The target was an SRPBCC family protein from Ferrovibrio sp.

Target sequence: MKSTDAGGDESAFVITRVVDAPRELVWRMYTQADHLKNWFGPKGFPMTHCSMDLRVGGMFHYCLQMPGGGSEMWGRWIFRAIEPPRRLVTVTSFSDAEGGVTRHPLAPGWPLHMLGETLFDDEADGKTRITVTTTALDASEAEIATFKGGFASMTQGWSGTFQQFSDYLATLK

Starting nanobody binder, numbered sequentially along the chain: QVQLQESGGGLVQAGGSLRLSCAASGNISSNDPSGWYRQAPGKEREFVAAIDNILYIFYADSVKGRFTISRDNAKNTVYLQMNSLKPEDTAVYYCASGGFEYWGQGTQVTVSS

Predicted starting complex, target first:
Amino acid sequence: MKSTDAGGDESAFVITRVVDAPRELVWRMYTQADHLKNWFGPKGFPMTHCSMDLRVGGMFHYCLQMPGGGSEMWGRWIFRAIEPPRRLVTVTSFSDAEGGVTRHPLAPGWPLHMLGETLFDDEADGKTRITVTTTALDASEAEIATFKGGFASMTQGWSGTFQQFSDYLATLK
Amino acid sequence: QVQLQESGGGLVQAGGSLRLSCAASGNISSNDPSGWYRQAPGKEREFVAAIDNILYIFYADSVKGRFTISRDNAKNTVYLQMNSLKPEDTAVYYCASGGFEYWGQGTQVTVSS
Repeated sequence: MKSTDAGGDESAFVITRVVDAPRELVWRMYTQADHLKNWFGPKGFPMTHCSMDLRVGGMFHYCLQMPGGGSEMWGRWIFRAIEPPRRLVTVTSFSDAEGGVTRHPLAPGWPLHMLGETLFDDEADGKTRITVTTTALDASEAEIATFKGGFASMTQGWSGTFQQFSDYLATLK
Repeated sequence: QVQLQESGGGLVQAGGSLRLSCAASGNISSNDPSGWYRQAPGKEREFVAAIDNILYIFYADSVKGRFTISRDNAKNTVYLQMNSLKPEDTAVYYCASGGFEYWGQGTQVTVSS
């Protein structure tokens, strides 16, 4: 049963997973481009661009390519807090190839920016508990409603991405 | 083992609509992306649409605005709603699931002019 929360905010998306690695390795997997490109995103969509400027105000900029070529989907994180090895805070959005902010290409009601917090806590047996919390940032009431309507879809997406994380982690041991 | 079965293909007049379904059986994760590809006679198989979640939905440029991909995870089923069909949409349509690891046998769509 998921905790209701980081402050009781019904408009926050929260997902928690325990992974079989110490916190320092999990931190590197989240903060180094050479790791992120191997796990971040849906299964079967290669990351064809991956650049990281890990500092407050810096950007992680990436491209996910559709299988078989053609369409691309770009995204970015702007770092607001970097507290190794326990906490990352990012402003995330879709982007263009130059790193500019763009809206969701197919769902204009989706919020332009999201605020993400990722916590990394030590768990028993040398494992790490990852908690991702996401809210719509500076969003209209309609955008917040759209974001809340997407919680089940975001759970599905993060569950798939965490499986990619675990599969990649297995290749490192 | 995973099996994918497409249905809903057939013959339709240009401007018409069809809805394809892809039902999955076996041990497949509903958290992984699914999609549709097509292959016209004498051509390479080409991407049509893919869905992972609300954030990651993709369409080939040739079908944007006419086709809609969706999924029902409770039924392990992926759908492709095809509207405003054109003769150039004629192809065998293939479902792929499990992050494109598994493929169906295909269903024929024929759009007459």

All structures and binding outcomes described here were computed rather than measured.

## Mutant 1: Asn31Ser and Asp52Gln

In the starting binder, Asn31 of CDR1 lay against target Gln156 and Ser159, while Asp52 of CDR2 touched target Pro42 and made a backbone hydrogen bond to Gln156. The mutant was predicted to perform better and became the working design.

Ser31 hydrogen-bonded to the backbone of target Gln156, and Gln52 kept only the Pro42 contact. Nearby, binder Asn53 gained a hydrogen bond to the target Ser153 backbone as binder Ile54 lost its backbone bonds. A short hydroxyl side chain may suit this target helix, although neither swap was tested alone.

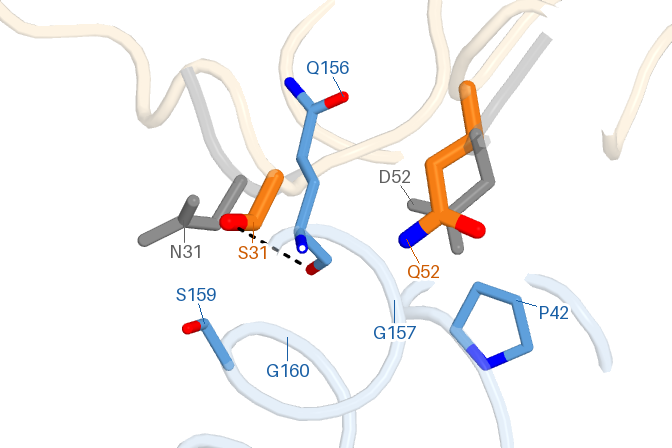
Asn31Ser and Asp52Gln beside target Pro42, Gln156 and Ser159, with old side chains gray, new ones orange and target residues blue. Here and below, any dashes link polar atoms that lie close in one sampled model; the discussion ignores those that don't recur across predictions.

## Mutant 2: Tyr56Phe and Phe58Met

Both CDR2 aromatics touched target Met73, and Phe58 also reached target Phe45. The predicted effect on binding was favorable, and both swaps were carried forward.

Phe56 added contacts with target Pro42, Phe45 and Leu64, and Met58 with target Met66, Ser71 and Glu72. Flexible methionine may follow this largely nonpolar surface better than a rigid ring, but the gain belonged to the pair.

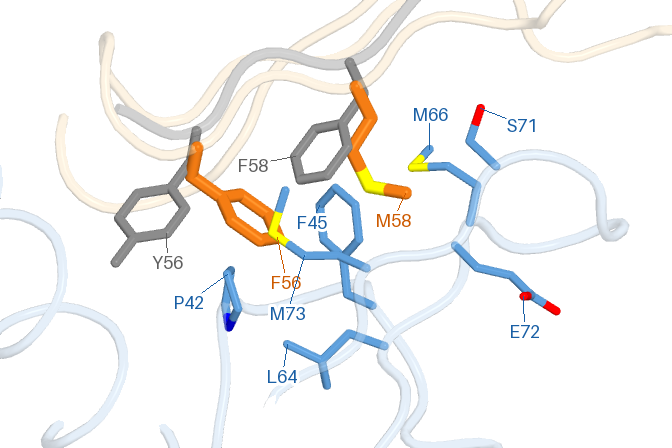
Tyr56Phe and Phe58Met with target Pro42, Phe45, Leu64, Met66 and Met73.

## Mutant 3: Phe100Leu

Phe100 in CDR3 rested on target Gly44, Phe45 and Met66. The mutant was modelled as a roughly equivalent binder, and the working design was unchanged.

Leu100 touched target Met66 and Pro67, suggesting that an aliphatic side chain could stand in for the ring.

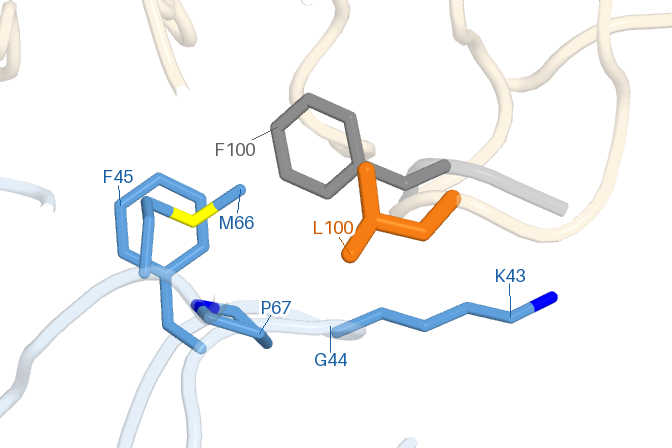
Phe100Leu with target Gly44, Phe45, Met66 and Pro67.

## Mutant 4: Ser30Leu and Ser31Asp

In CDR1, the Ser30 backbone hydrogen-bonded to target Gln156, while Ser31 touched that residue and bonded to its backbone. The predicted outlook for binding was neutral, and neither swap was kept.

Leu30 preserved the backbone bond, which needs no particular side chain. Asp31 lost its hydrogen bond but stayed against target Gln156, so another small polar residue appeared tolerable.

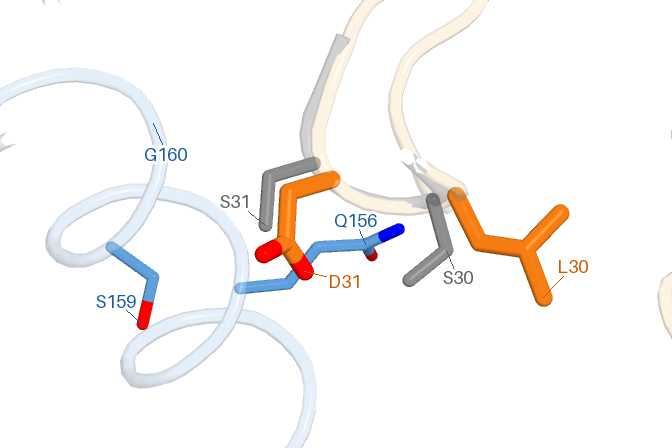
Ser30Leu and Ser31Asp with target Gln156, Ser159 and Gly160.

## Mutant 5: Asn53Gly and Leu55Val

Asn53 in CDR2 hydrogen-bonded to target Gln156 and the Ser153 backbone. Binder Leu55 lay against target Trp110, Gly150 and Ser153, with a backbone bond to His104. Predicted binding fell far below that of the working design.

Gly53 only grazed the target helix, and Val55 kept just the target His104 and Trp110 contacts. Losing the amide's hydrogen bonds was a plausible cause, though this pair could not separate it from the shortening at position 55.

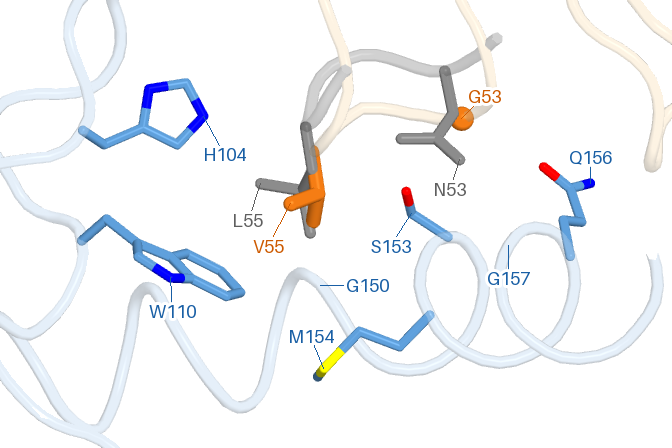
Asn53Gly and Leu55Val with target His104, Trp110, Ser153 and Gln156.

## Mutant 6: Ser30Asp and Asn53Ser

Binder Ser30 and Asn53 both hydrogen-bonded to target Gln156, and Asn53 also held target Ser153. The mutant was expected to bind more loosely than the working design.

Asp30 retained the backbone bond, but Ser53 scarcely reached target Ser153 and Gly157. Serine was probably too short to replace the asparagine amide, and new target contacts from binder Gln52 and Ile54 apparently did not compensate.

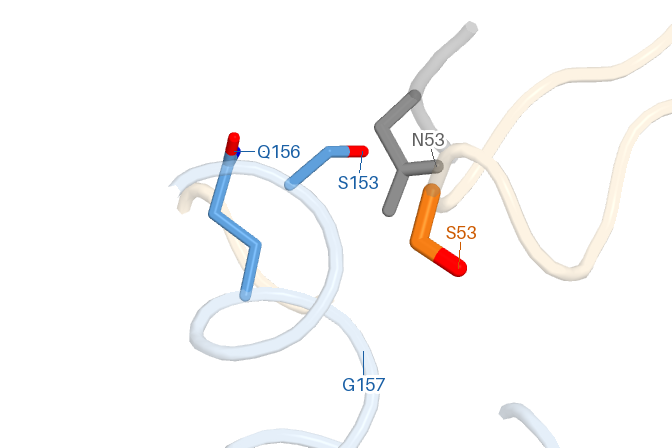
Asn53Ser with target Ser153, Gln156 and Gly157.

## Mutant 7: Ser31Met

Binder Ser31 sat against target Gln156 and bonded to its backbone. The mutant was predicted to perform worse than the working design.

Met31 found no stable contact. Binder Asp32 moved from target Lys43 to Gln156, and hydrogen bonds to target Pro67 and His104 disappeared. A long nonpolar side chain could not replace the hydroxyl and seemed to shift the pose.

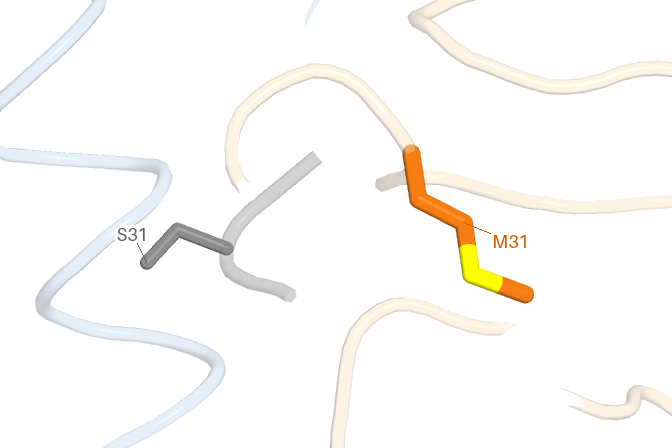
Ser31Met, with the old binder laid onto the new pose and no target residue close enough to be drawn.

## Mutant 8: Asp32Gln and Leu55Arg

Asp32 in CDR1 touched target Lys43, while Leu55 in CDR2 contacted target His104, Trp110, Gly150 and Ser153. The computed effect on binding was unfavorable.

Gln32 bonded to the backbones of target Lys43 and Gly160. Arg55 lay against target Trp110 and Met114 without the His104 bond, and binder Ser31 and Tyr37 also lost hydrogen bonds. Placing a charge among nonpolar residues may have outweighed the gains, but neither swap was isolated.

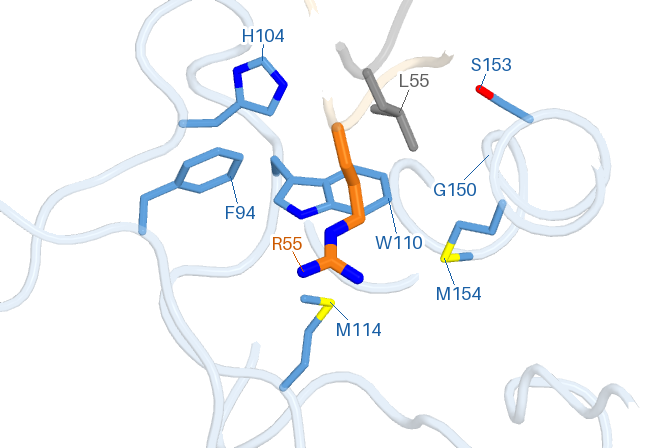
Leu55Arg with target Phe94, His104, Trp110 and Met114.

## Mutant 9: Asn53Gly

Binder Asn53, which bridged target Ser153 and Gln156, was here replaced alone. Set against the working design, the mutant was modelled as a much weaker binder.

Gly53 made only glancing contact with target Ser153, and binder Tyr37 and Leu55 lost their hydrogen bonds. This swap therefore sufficed for a large loss without Leu55Val, probably by removing the amide and making CDR2 more flexible.

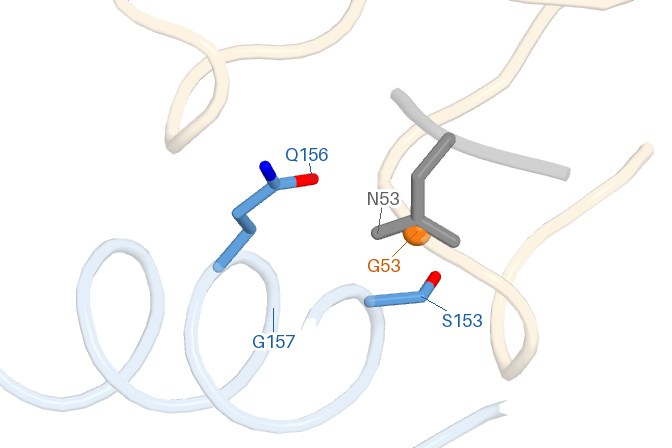
Asn53Gly with target Ser153, Gln156 and Gly157.

## Mutant 10: Ser30Ile and Met58Phe

Binder Ser30 made a backbone bond to target Gln156, and binder Met58 spanned target Phe45, Met66, Ser71, Glu72 and Met73. The predicted outlook for binding was negative.

Ile30 lost the bond and only brushed target Gln156, while Phe58 gave up target Met66 and Glu72. Either change could have accounted for the decline.

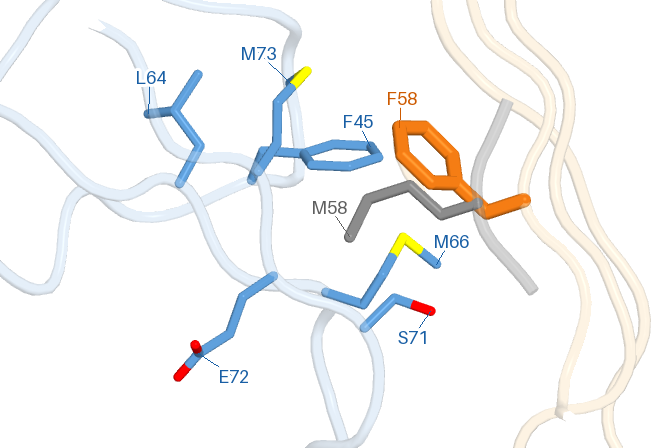
Met58Phe with target Phe45, Met66, Ser71, Glu72 and Met73.

## Mutant 11: Leu55Ile and Phe100Tyr

Binder Leu55 met target His104, Trp110, Gly150 and Ser153, and binder Phe100 covered target Gly44, Phe45 and Met66. Predicted binding went down relative to the working design.

Ile55 lost target Gly150 and Tyr100 lost target Phe45, although binder Gly98 gained a backbone bond to target Lys43. Branching nearer the backbone at 55, or the added hydroxyl at 100, may have disturbed the fit.

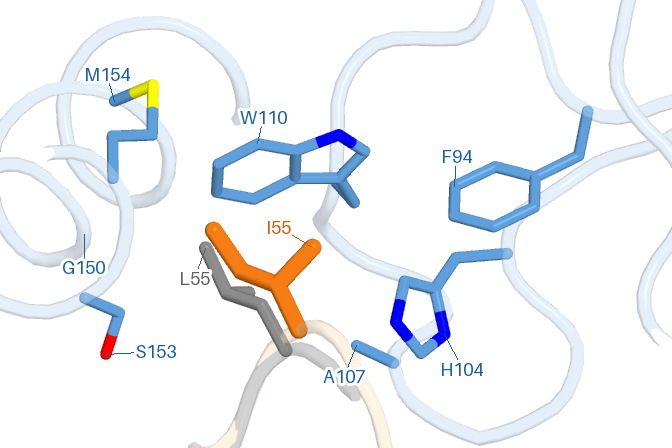
Leu55Ile with target His104, Trp110, Gly150 and Ser153.

## Mutant 12: Ala50Leu and Gln52Lys

In CDR2, Ala50 touched target Met66 and Gln52 touched target Pro42. The mutant was expected to bind far more loosely than the working design.

The complex could not be modelled reliably, so contacts offered no explanation. Crowding at position 50 and a positive charge near target Lys43 were both possibilities.

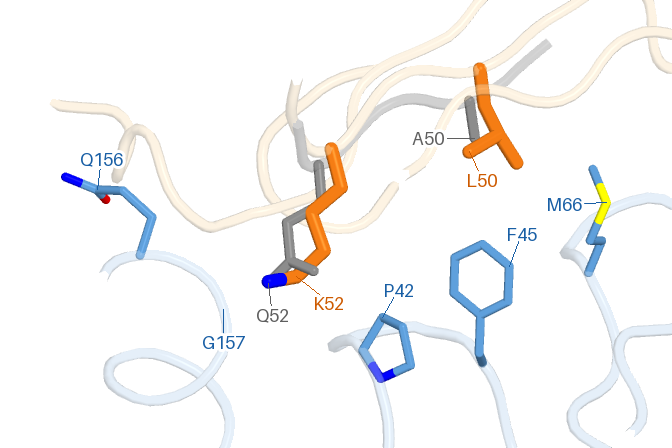
Ala50Leu and Gln52Lys with target Pro42, Phe45 and Met66.

## Mutant 13: Phe56Ile

Phe56 in CDR2 lay against target Pro42, Phe45, Leu64 and Met73. The mutant was predicted to perform better and became the working design.

Ile56 only skimmed target Pro42 and Phe45. Binder Tyr59 gained a backbone-to-backbone hydrogen bond with target Ser71, while binder Asp32 left target Lys43. The isoleucine's own contacts did not explain the gain, but removing the ring may have let the neighboring backbone settle against the target.

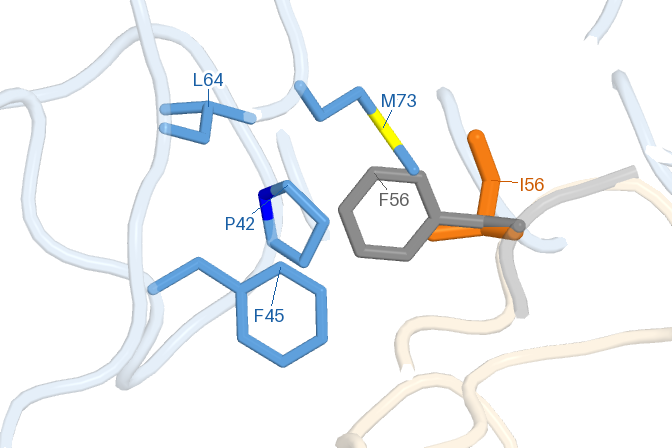
Phe56Ile with target Pro42, Phe45, Leu64 and Met73.

## Mutant 14: Ser31Leu and Gln52Asn

Binder Ser31 bonded to the target Gln156 backbone, and binder Gln52 rested on target Pro42. The predicted effect on binding was strongly unfavorable.

No dependable pose emerged from which to read contacts. Leucine may have suited position 31 as poorly as methionine had, but the shorter amide at 52 could also have contributed.

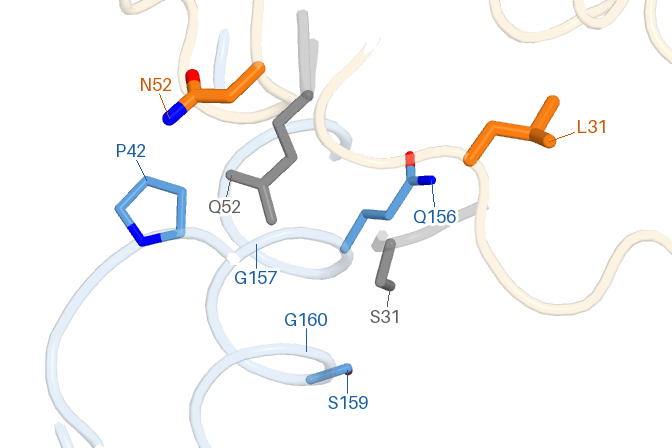
Ser31Leu and Gln52Asn with target Pro42, Gln156 and Ser159.

## Mutant 15: Gln52Tyr and Met58Phe

In CDR2, Gln52 touched target Pro42, and Met58 now lay across target Phe45, Gln65, Met66 and Met73. The mutant was modelled as a much weaker binder than the working design.

Tyr52 added hydrogen bonds to target Gln156 and Gly157, and Phe58 exchanged target Gln65 for Ser71. However, binder Phe47, Tyr59 and Asp61 lost hydrogen bonds to the target loop bearing Gly68 and Ser71, which may have mattered more.

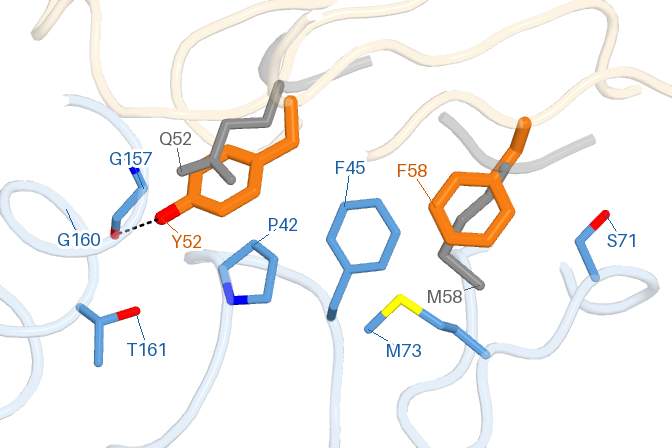
Gln52Tyr and Met58Phe with target Pro42, Phe45, Ser71, Met73 and Gly157.

## Mutant 16: Ser30Ile and Met58Phe

This pair recurred with Ile56 in place. Binder Ser30 had a backbone bond to target Gln156, and binder Met58 touched target Phe45, Gln65, Met66 and Met73. The predicted outlook for binding was strongly negative.

Ile30 kept its bond this time, Phe58 traded target Gln65 for Ser71, and binder Phe47 lost target Gly68 and Gly70. The ring may have disturbed the fit against that loop, although Met58Phe was never tested alone.

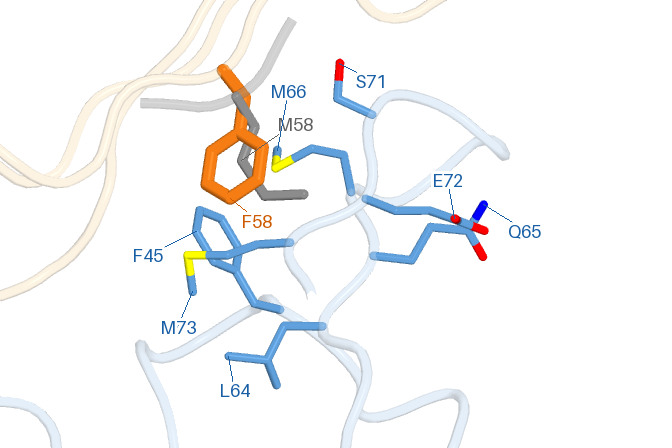
Met58Phe with target Phe45, Gln65, Met66, Ser71 and Met73.

## Mutant 17: Gln52Tyr

Binder Gln52, which contacted target Pro42, was swapped by itself. Predicted binding dropped sharply relative to the working design.

Tyr52 again bonded to target Gln156 and Gly157, while binder Phe47 and Tyr59 lost their backbone pairing with target Gly68 and Ser71. Tyrosine alone thus produced a large loss, perhaps because its bulk levered the binder away from that loop.

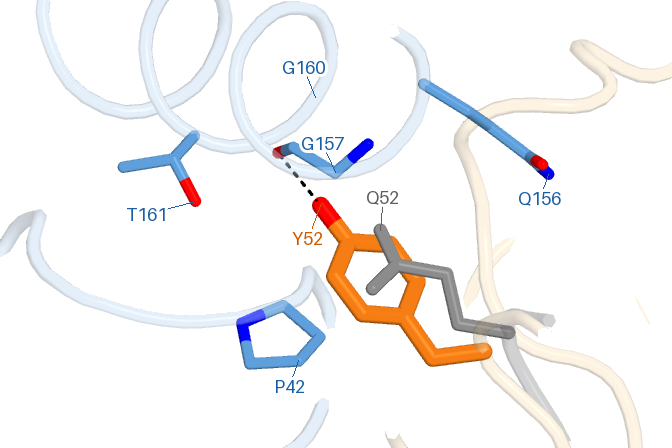
Gln52Tyr with target Pro42, Gln156, Gly157 and Thr161.

## Final design and target preferences

The best design was mutant 13, which differed from the start by Asn31Ser, Asp52Gln, Tyr56Ile and Phe58Met. It was predicted to bind far better than the starting nanobody, with a confidently modelled interface.

Final sequence: QVQLQESGGGLVQAGGSLRLSCAASGNISSSDPSGWYRQAPGKEREFVAAIQNILIIMYADSVKGRFTISRDNAKNTVYLQMNSLKPEDTAVYYCASGGFEYWGQGTQVTVSS

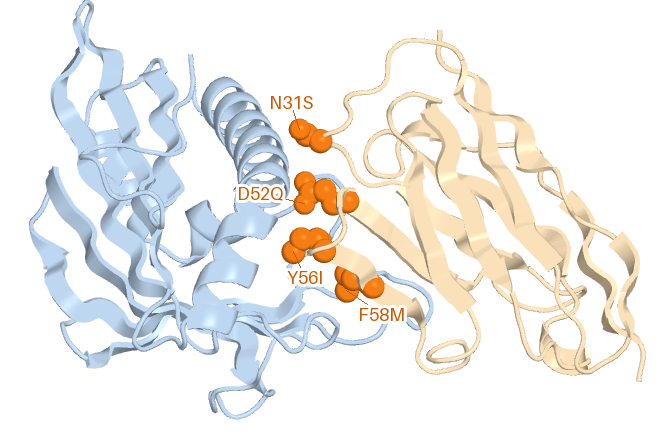
The final complex, with the target pale blue, the binder pale orange and side chains that differ from the start as orange spheres.

Against the target helix around Ser153 and Gln156, the predictions favored compact hydrogen-bonding residues: binder Ser31 and especially Asn53. Elsewhere they favored nonpolar side chains, with binder Leu55 on target Trp110, binder Met58 across target Phe45, Met66 and Met73, and isoleucine over phenylalanine at binder position 56. Phenylalanine and leucine served about equally at 100. Binder Tyr37, Phe47, Tyr59, Asp61 and Lys64 held the target loop from Pro67 to Ser71 through hydrogen bonds. Binder Pro33 rested on target Pro42, Lys43 and Phe45, and binder Glu101 formed a salt bridge with that lysine.

On the binder, the predictions favored keeping Gln52 and avoiding tyrosine there, long nonpolar residues at 31 and shorter ones at 53. On the evidence of paired swaps only, they also disfavored enlarging Ala50, replacing Leu55 and restoring Phe58. Overall, they favored preserving the backbone hydrogen bonds to target Gly68 and Ser71 over adding local contacts at their expense.